User: An exposed leucine amid acidic residues marks this site on a DUF3240 domain-containing protein from Fusobacteriales. I am starting from a 64-residue minibinder.

Target: MYFMFLKIIDIDYKDDIFLALESVEIDKASYVEGNNLDSILRDEMPIFKGFFKTEEDKSKKVILITALVKEKKQIDDFINILKEADIDIENDDIIRVVAWKVDYIFDKIEKS

Starting binder: QFEIDEYVLRKLLRKLLRARKNSGNKKVFRRVWRRLKILRIIAKRRAEKDPKLRKIVKLIARII

Modelled complex:
């Protein structure tokens, strides 16, 4: 059993990532919307504002996803689905994933 | 407990094609294209166990 922490850095891919998660049966996930701290720090450095003026919204949203994952293979398959869909997660800032083994879990008893 | 099967894949495909037909926005078109690729991959992986999904794979391949 693994605890997965997934950050969606580019929320344009939100629905693609949700669909991929569902496809590998990572369906006990919860998410929150947050703000990208890097975009806030760039706004607090006025010396560069004139050099990097953009017309875009400087406040970028991120999505943080937590899930319990039965097998590491589900995470590997999720990553591979995104790559096979030509979502360039290796070269672009689209997602970040960490996972670790869970030593303790309390959850409801699953009925078959 | 949501499972992606033939019925769900067909519903998602119809929704994406409707969105593509109704949009002149380049960003919307690119998003629909990406989702069509993902749906094809999901259908292809599941078609190994469910041959009915091969028709969906072929249908999406003709669109993209």
């Amino acid at each position: 059993m693994y605890f997965m922490f997934l950050k969606i850095i580019d929320i344009d891919y939100k629905d693609d990532i949700f669909l991929a998660l569902e496809s590998v049966e990572i369906d006990k996930a919860s998410y929150v919307e947050g703000n990208n701290l890097d975009s806030i720090l760039r706004d607090e450095m006025p010396i560069f504002k004139g050099f990097f003026k953009t017309e875009e919204d400087k406040s970028k949203k991120v999505i943080l996803i937590t899930a319990l994952v039965k097998e590491k293979k589900q995470i590997d398959d999720f990553i591979n689905i995104l790559k096979e869909a030509d979502i360039d997660i290796e070269n672009d800032d689209i997602i970040r994933v960490v996972a670790w083994k869970v030593d303790y879990i309390f959850d409801k008893i699953e009925k078959s | 407990q949501f499972e992606i099967d033939e019925y769900v894949l067909r519903k998602l495909l119809r929704k994406l094609l409707r969105a593509r037909k109704n949009s002149g926005n380049k960003k919307v078109f690119r998003r629909v294209w990406r989702r069509l690729k993902i749906l094809r991959i999901i259908a292809k992986r599941r078609a190994e166990k469910d041959p009915k999904l091969r028709k969906i794979v072929k249908l999406i391949a003709r669109i993209i």

Reply: That leucine is the target's Leu19, and the binder faces it mainly with its second helix. All structures and binding outcomes here are computed, not measured.

User: The first trial changes binder Arg35 to Phe. The arginine forms salt bridges with target Asp15 and Asp16. Is that favourable for binding?

Reply: Unfavourable, by prediction, and no reliable pose emerges. A neutral ring probably cannot stand in for a positive charge beside two carboxylates.

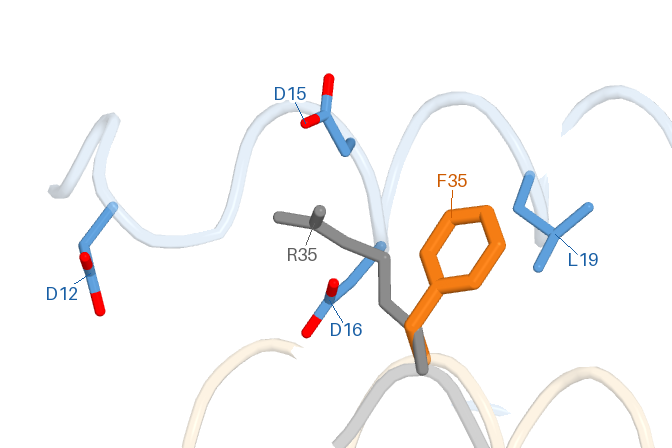
Arg35 to Phe near target Asp15 and Asp16, with the old side chain gray, the new one orange and target residues blue. Only one of the repeated predictions is pictured each time, with dashes for its possible hydrogen bonds; only those that persist from model to model count as bonds in the text.

User: Binder Phe2, in the opening loop, rests against target Glu22. Does Phe2 to Ile favour complex formation?

Reply: Formation is predicted to be disfavoured, with the binder's placement uncertain. The ring may offer surface that this loop needs.

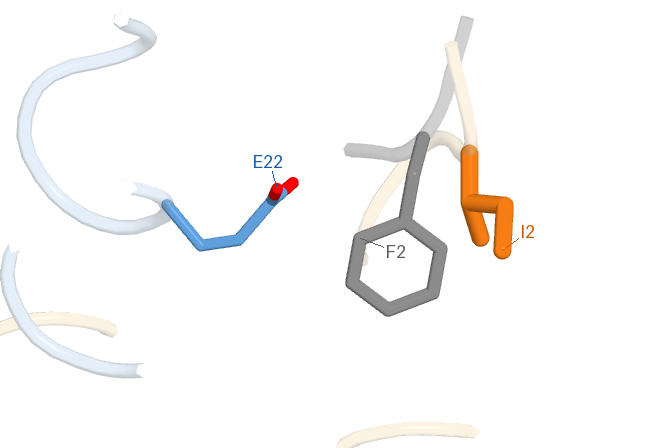
Phe2 to Ile beside target Glu22.

User: Lys15, in the binder's first helix, has no lasting target contact. Does Lys15 to Ser bring stronger binding?

Reply: No, predicted binding weakens, and the pose is doubtful. Contacts do not explain this, though serine is a poorer helix former.

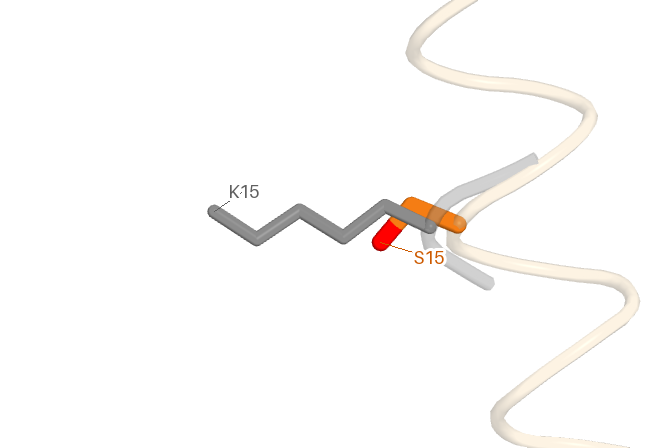
Lys15 to Ser, with no target residue close enough to draw.

User: Binder Gln1 only grazes target Asp27. Does Gln1 to Tyr leave binding unchanged?

Reply: No, computed binding goes down. Without a dependable pose, the cause is unclear.

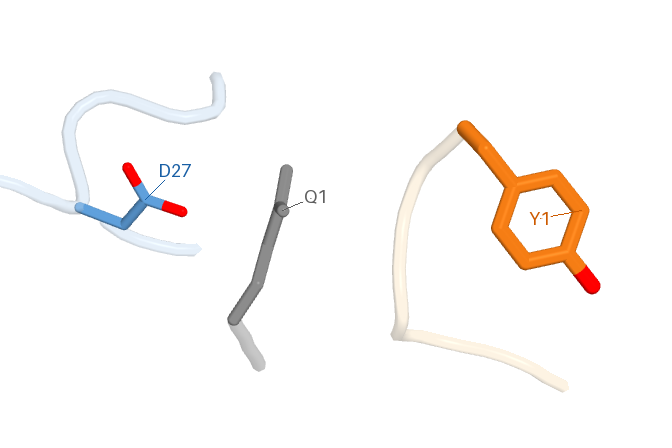
Gln1 to Tyr near target Asp27, with the variant laid onto the earlier pose.

User: Should I expect a boost from Arg35 to Asn, at the binder position bridging target Asp15 and Asp16?

Reply: No, expect a decline, again with an unsettled pose. Asparagine is polar but short and uncharged, so polarity alone seems insufficient.

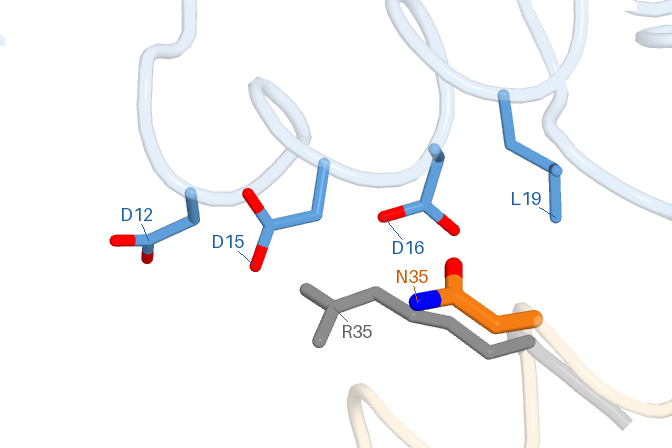
Arg35 to Asn near target Asp15 and Asp16.

User: Binder Ile38 sits against target Asp16, Leu19 and Ala85. Which way does binding move with Ile38 to Gln?

Reply: Sharply downward in the prediction, with no trustworthy pose. A polar amide is probably costly to bury against leucine and alanine.

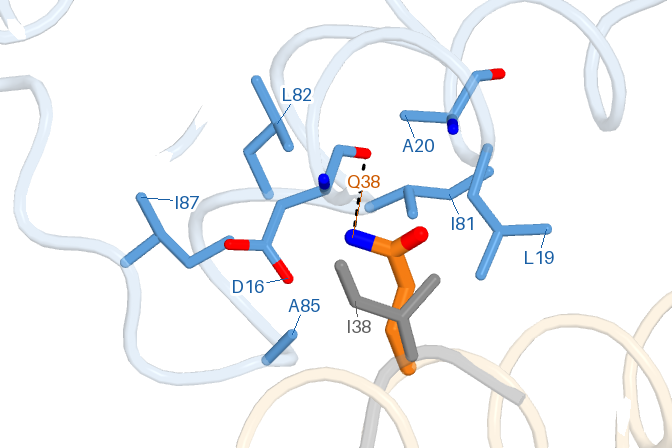
Ile38 to Gln among target Asp16, Leu19, Ile81 and Ala85.

User: Against those same target residues, is Ile38 to Val favourable or unfavourable?

Reply: Favourable, as modelled, so this becomes the parent, the design that new replacements build on. Valine keeps all three contacts, while binder Phe2 gains target Leu19 and binder Ile4 leaves target Glu22. A smaller nonpolar side chain may let the helix seat more comfortably.

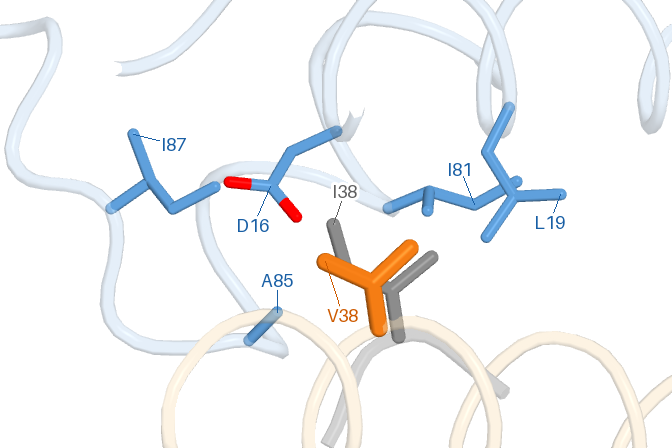
Ile38 to Val among target Asp16, Leu19 and Ala85.

User: In this parent, binder Arg46 just brushes target Ser23. Is complex formation favoured by Arg46 to His?

Reply: Disfavoured, the prediction says. Histidine lies against Ser23, but binder Phe2 loses target Leu19. Giving up a positive charge near an acidic surface may also count.

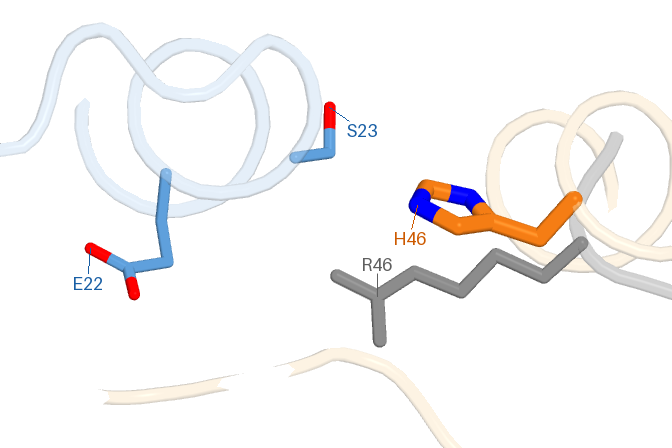
Arg46 to His near target Glu22 and Ser23.

User: Binder Ile4, in the loop, now has no consistent target contact. Does Ile4 to Phe strengthen binding?

Reply: Yes, stronger binding is predicted, and the replacement joins the parent. The ring covers target Leu19, Glu22 and Ser23, apparently reaching surface that isoleucine cannot. Binder Phe2 largely withdraws from Leu19 and Glu22, while binder Arg46 gains a hydrogen bond to the Ser23 backbone.

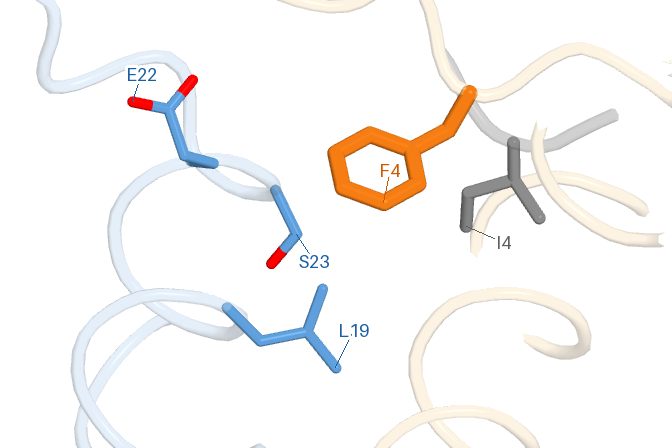
Ile4 to Phe by target Leu19, Glu22 and Ser23, with the old binder laid onto the new pose.

User: This trial pairs Phe2 to Ile with Ile41 to Ala. Binder Phe2 now skims target Glu22, and binder Ile41 meets target Ile81, Glu84 and Ala85. Does binding stay the same?

Reply: No, predicted binding goes up, and both are carried forward. Ile2 touches Glu22, and Ala41 keeps Ile81 and Glu84. Binder Lys37 gains packing against target Asp86, and binder Ile42 against Ile81, although binder Arg35 loses its salt bridge to target Asp15. Alanine may allow a closer approach, and Phe4 may make the ring at position 2 dispensable, but neither replacement can be credited alone.

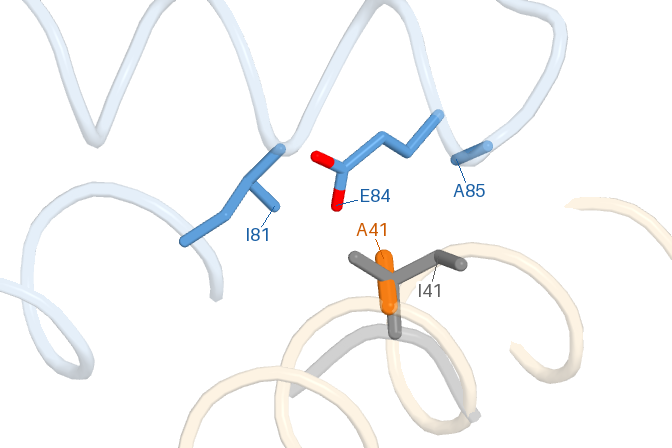
Ile41 to Ala beside target Ile81, Glu84 and Ala85.

User: Binder Arg35 now lies along target Asp15, Asp16 and Leu19, with a salt bridge to Asp16. Should I expect Arg35 to Phe to boost binding here?

Reply: No, expect a steep decline. The ring touches the same three residues but forms no salt bridge, suggesting that the charge is what matters.

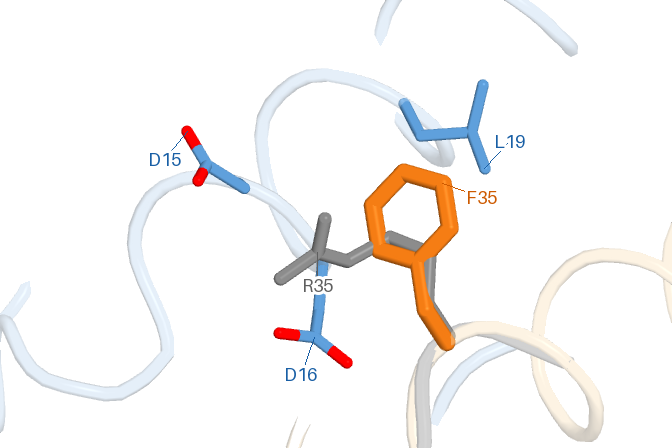
Arg35 to Phe against target Asp15, Asp16 and Leu19.

User: Binder Arg31 forms a salt bridge with target Asp12. Where does Arg31 to Lys take binding?

Reply: Nowhere; the prediction stays about flat, and the parent keeps arginine. Lysine preserves the bridge, so either positive side chain seems adequate.

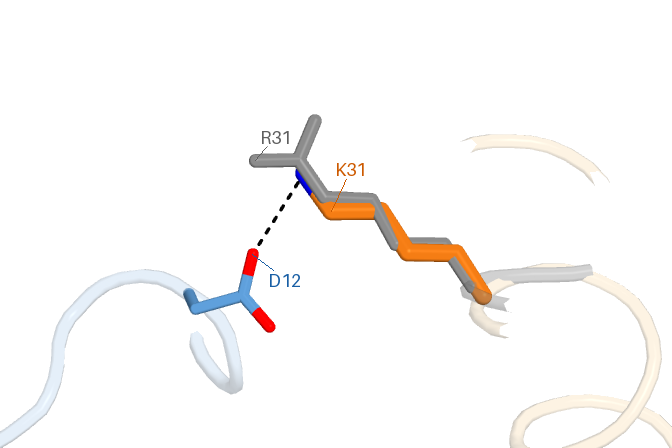
Arg31 to Lys beside target Asp12.

User: Binder Ala41 touches target Ile81 and Glu84. Is Ala41 to Ser favourable?

Reply: It looks neutral in the prediction, so alanine stays. Serine hydrogen-bonds to Glu84 and the Ile81 backbone, perhaps only repaying the cost of taking its hydroxyl out of water.

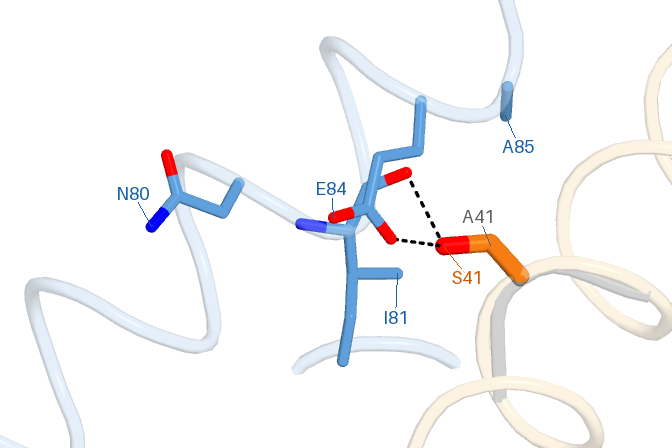
Ala41 to Ser near target Ile81 and Glu84.

User: Consider Arg34 to His together with Ala41 to Lys. Binder Arg34 bridges target Asp12 and Asp16, hydrogen-bonds to the Asp12 backbone and touches Tyr13 and Ile87. Binder Ala41 faces target Ile81 and Glu84. Is complex formation favoured?

Reply: It is predicted to be strongly disfavoured, and no credible pose remains. Histidine probably cannot sustain arginine's network, and lysine may crowd a close contact, but their effects cannot be separated.

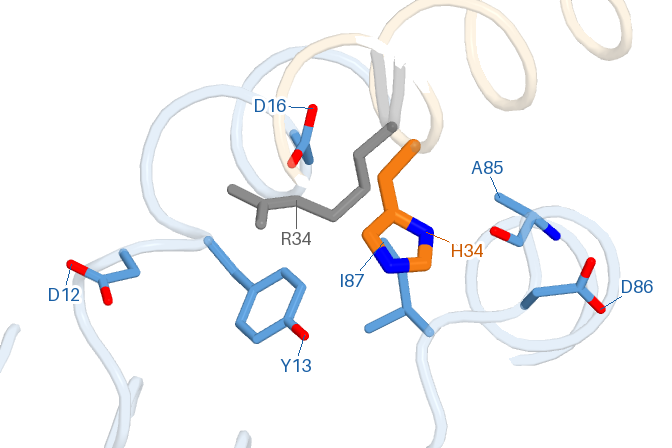
Arg34 to His near target Asp12, Tyr13, Asp16 and Ile87.

User: With binder Arg35 still bridging target Asp16, does Arg35 to Asn bind more strongly than this parent?

Reply: No, modelled binding weakens. Asparagine hydrogen-bonds to Asp16 but loses the packing against target Asp15 and Leu19. Neutral hydrogen bonds appear a poor substitute for arginine's charge and reach.

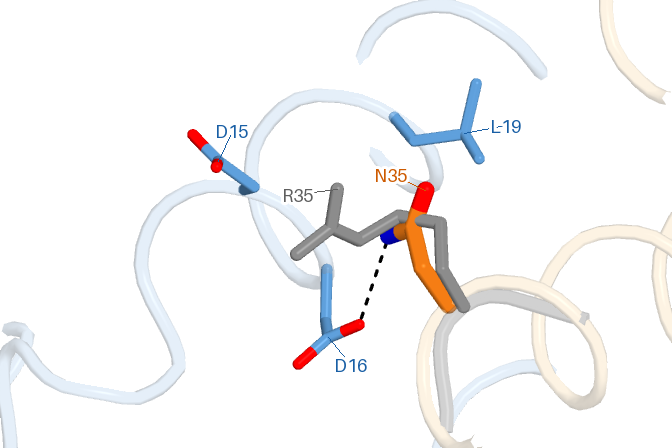
Arg35 to Asn near target Asp15, Asp16 and Leu19.

User: Take Arg35 to Phe plus Arg46 to Lys. Binder Arg35 pairs with target Asp16, and binder Arg46 hydrogen-bonds to the target's Ser23 backbone. Is binding unchanged?

Reply: No, computed binding falls greatly. Lys46 keeps the backbone bond, while Phe35 touches Asp15, Asp16 and Leu19 without a salt bridge. Binder Arg31 picks up a bridge to target Asp15, and binder Ala41 loses target Glu84. Arg35 to Phe alone also causes a large predicted drop, making it the likely cause.

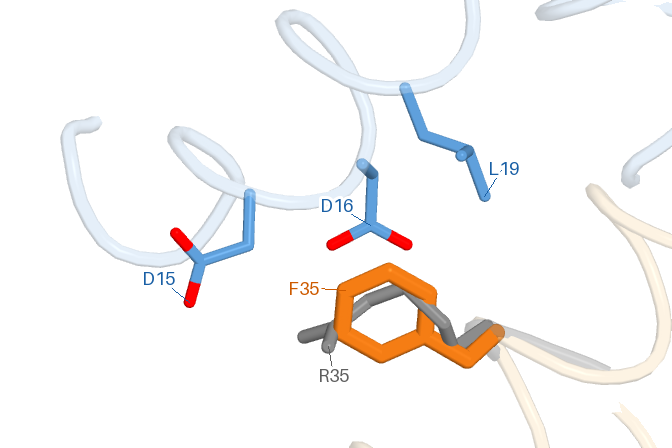
Arg35 to Phe beside target Asp15, Asp16 and Leu19.

User: Which design comes out best overall?

Reply: The parent carrying Phe2 to Ile, Ile4 to Phe, Ile38 to Val and Ile41 to Ala. It is predicted to bind far better than the start, with a confidently modelled interface.

Final binder: QIEFDEYVLRKLLRKLLRARKNSGNKKVFRRVWRRLKVLRAIAKRRAEKDPKLRKIVKLIARII

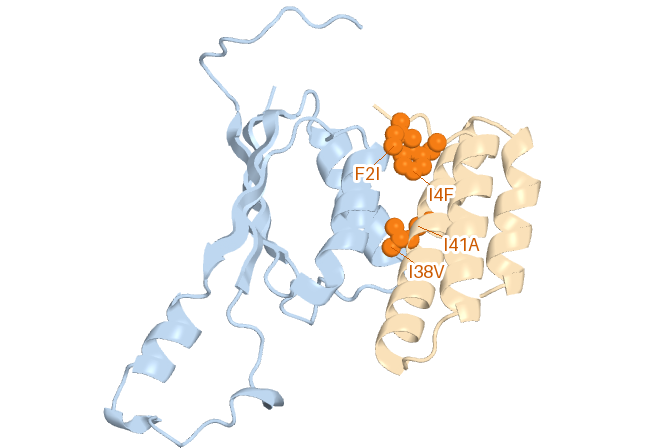
The final complex, with the target pale blue, the binder pale orange and side chains that differ from the start as orange spheres.

User: What does this target want from a binder?

Reply: The predictions favour a compact nonpolar centre surrounded by positive charge. Binder Val38 and Ile42 cover target Leu19 and, between them, Ile81 and Ala85, while an aromatic ring at binder position 4 extends that cover to Glu22 and Ser23. Small alanine or serine suits binder position 41.

Around them, binder Arg34 and Arg35 engage target Asp12 and Asp16, and position 31 accepts arginine or lysine. Binder Lys37 pairs with target Asp86, and binder Arg45 with Asp77 and Glu84, though neither position is tested. Binder Arg46 holds the target's Ser23 backbone.

The predictions argue against neutral replacements for binder Arg35, glutamine at 38, histidine at 46, and histidine at 34 combined with lysine at 41.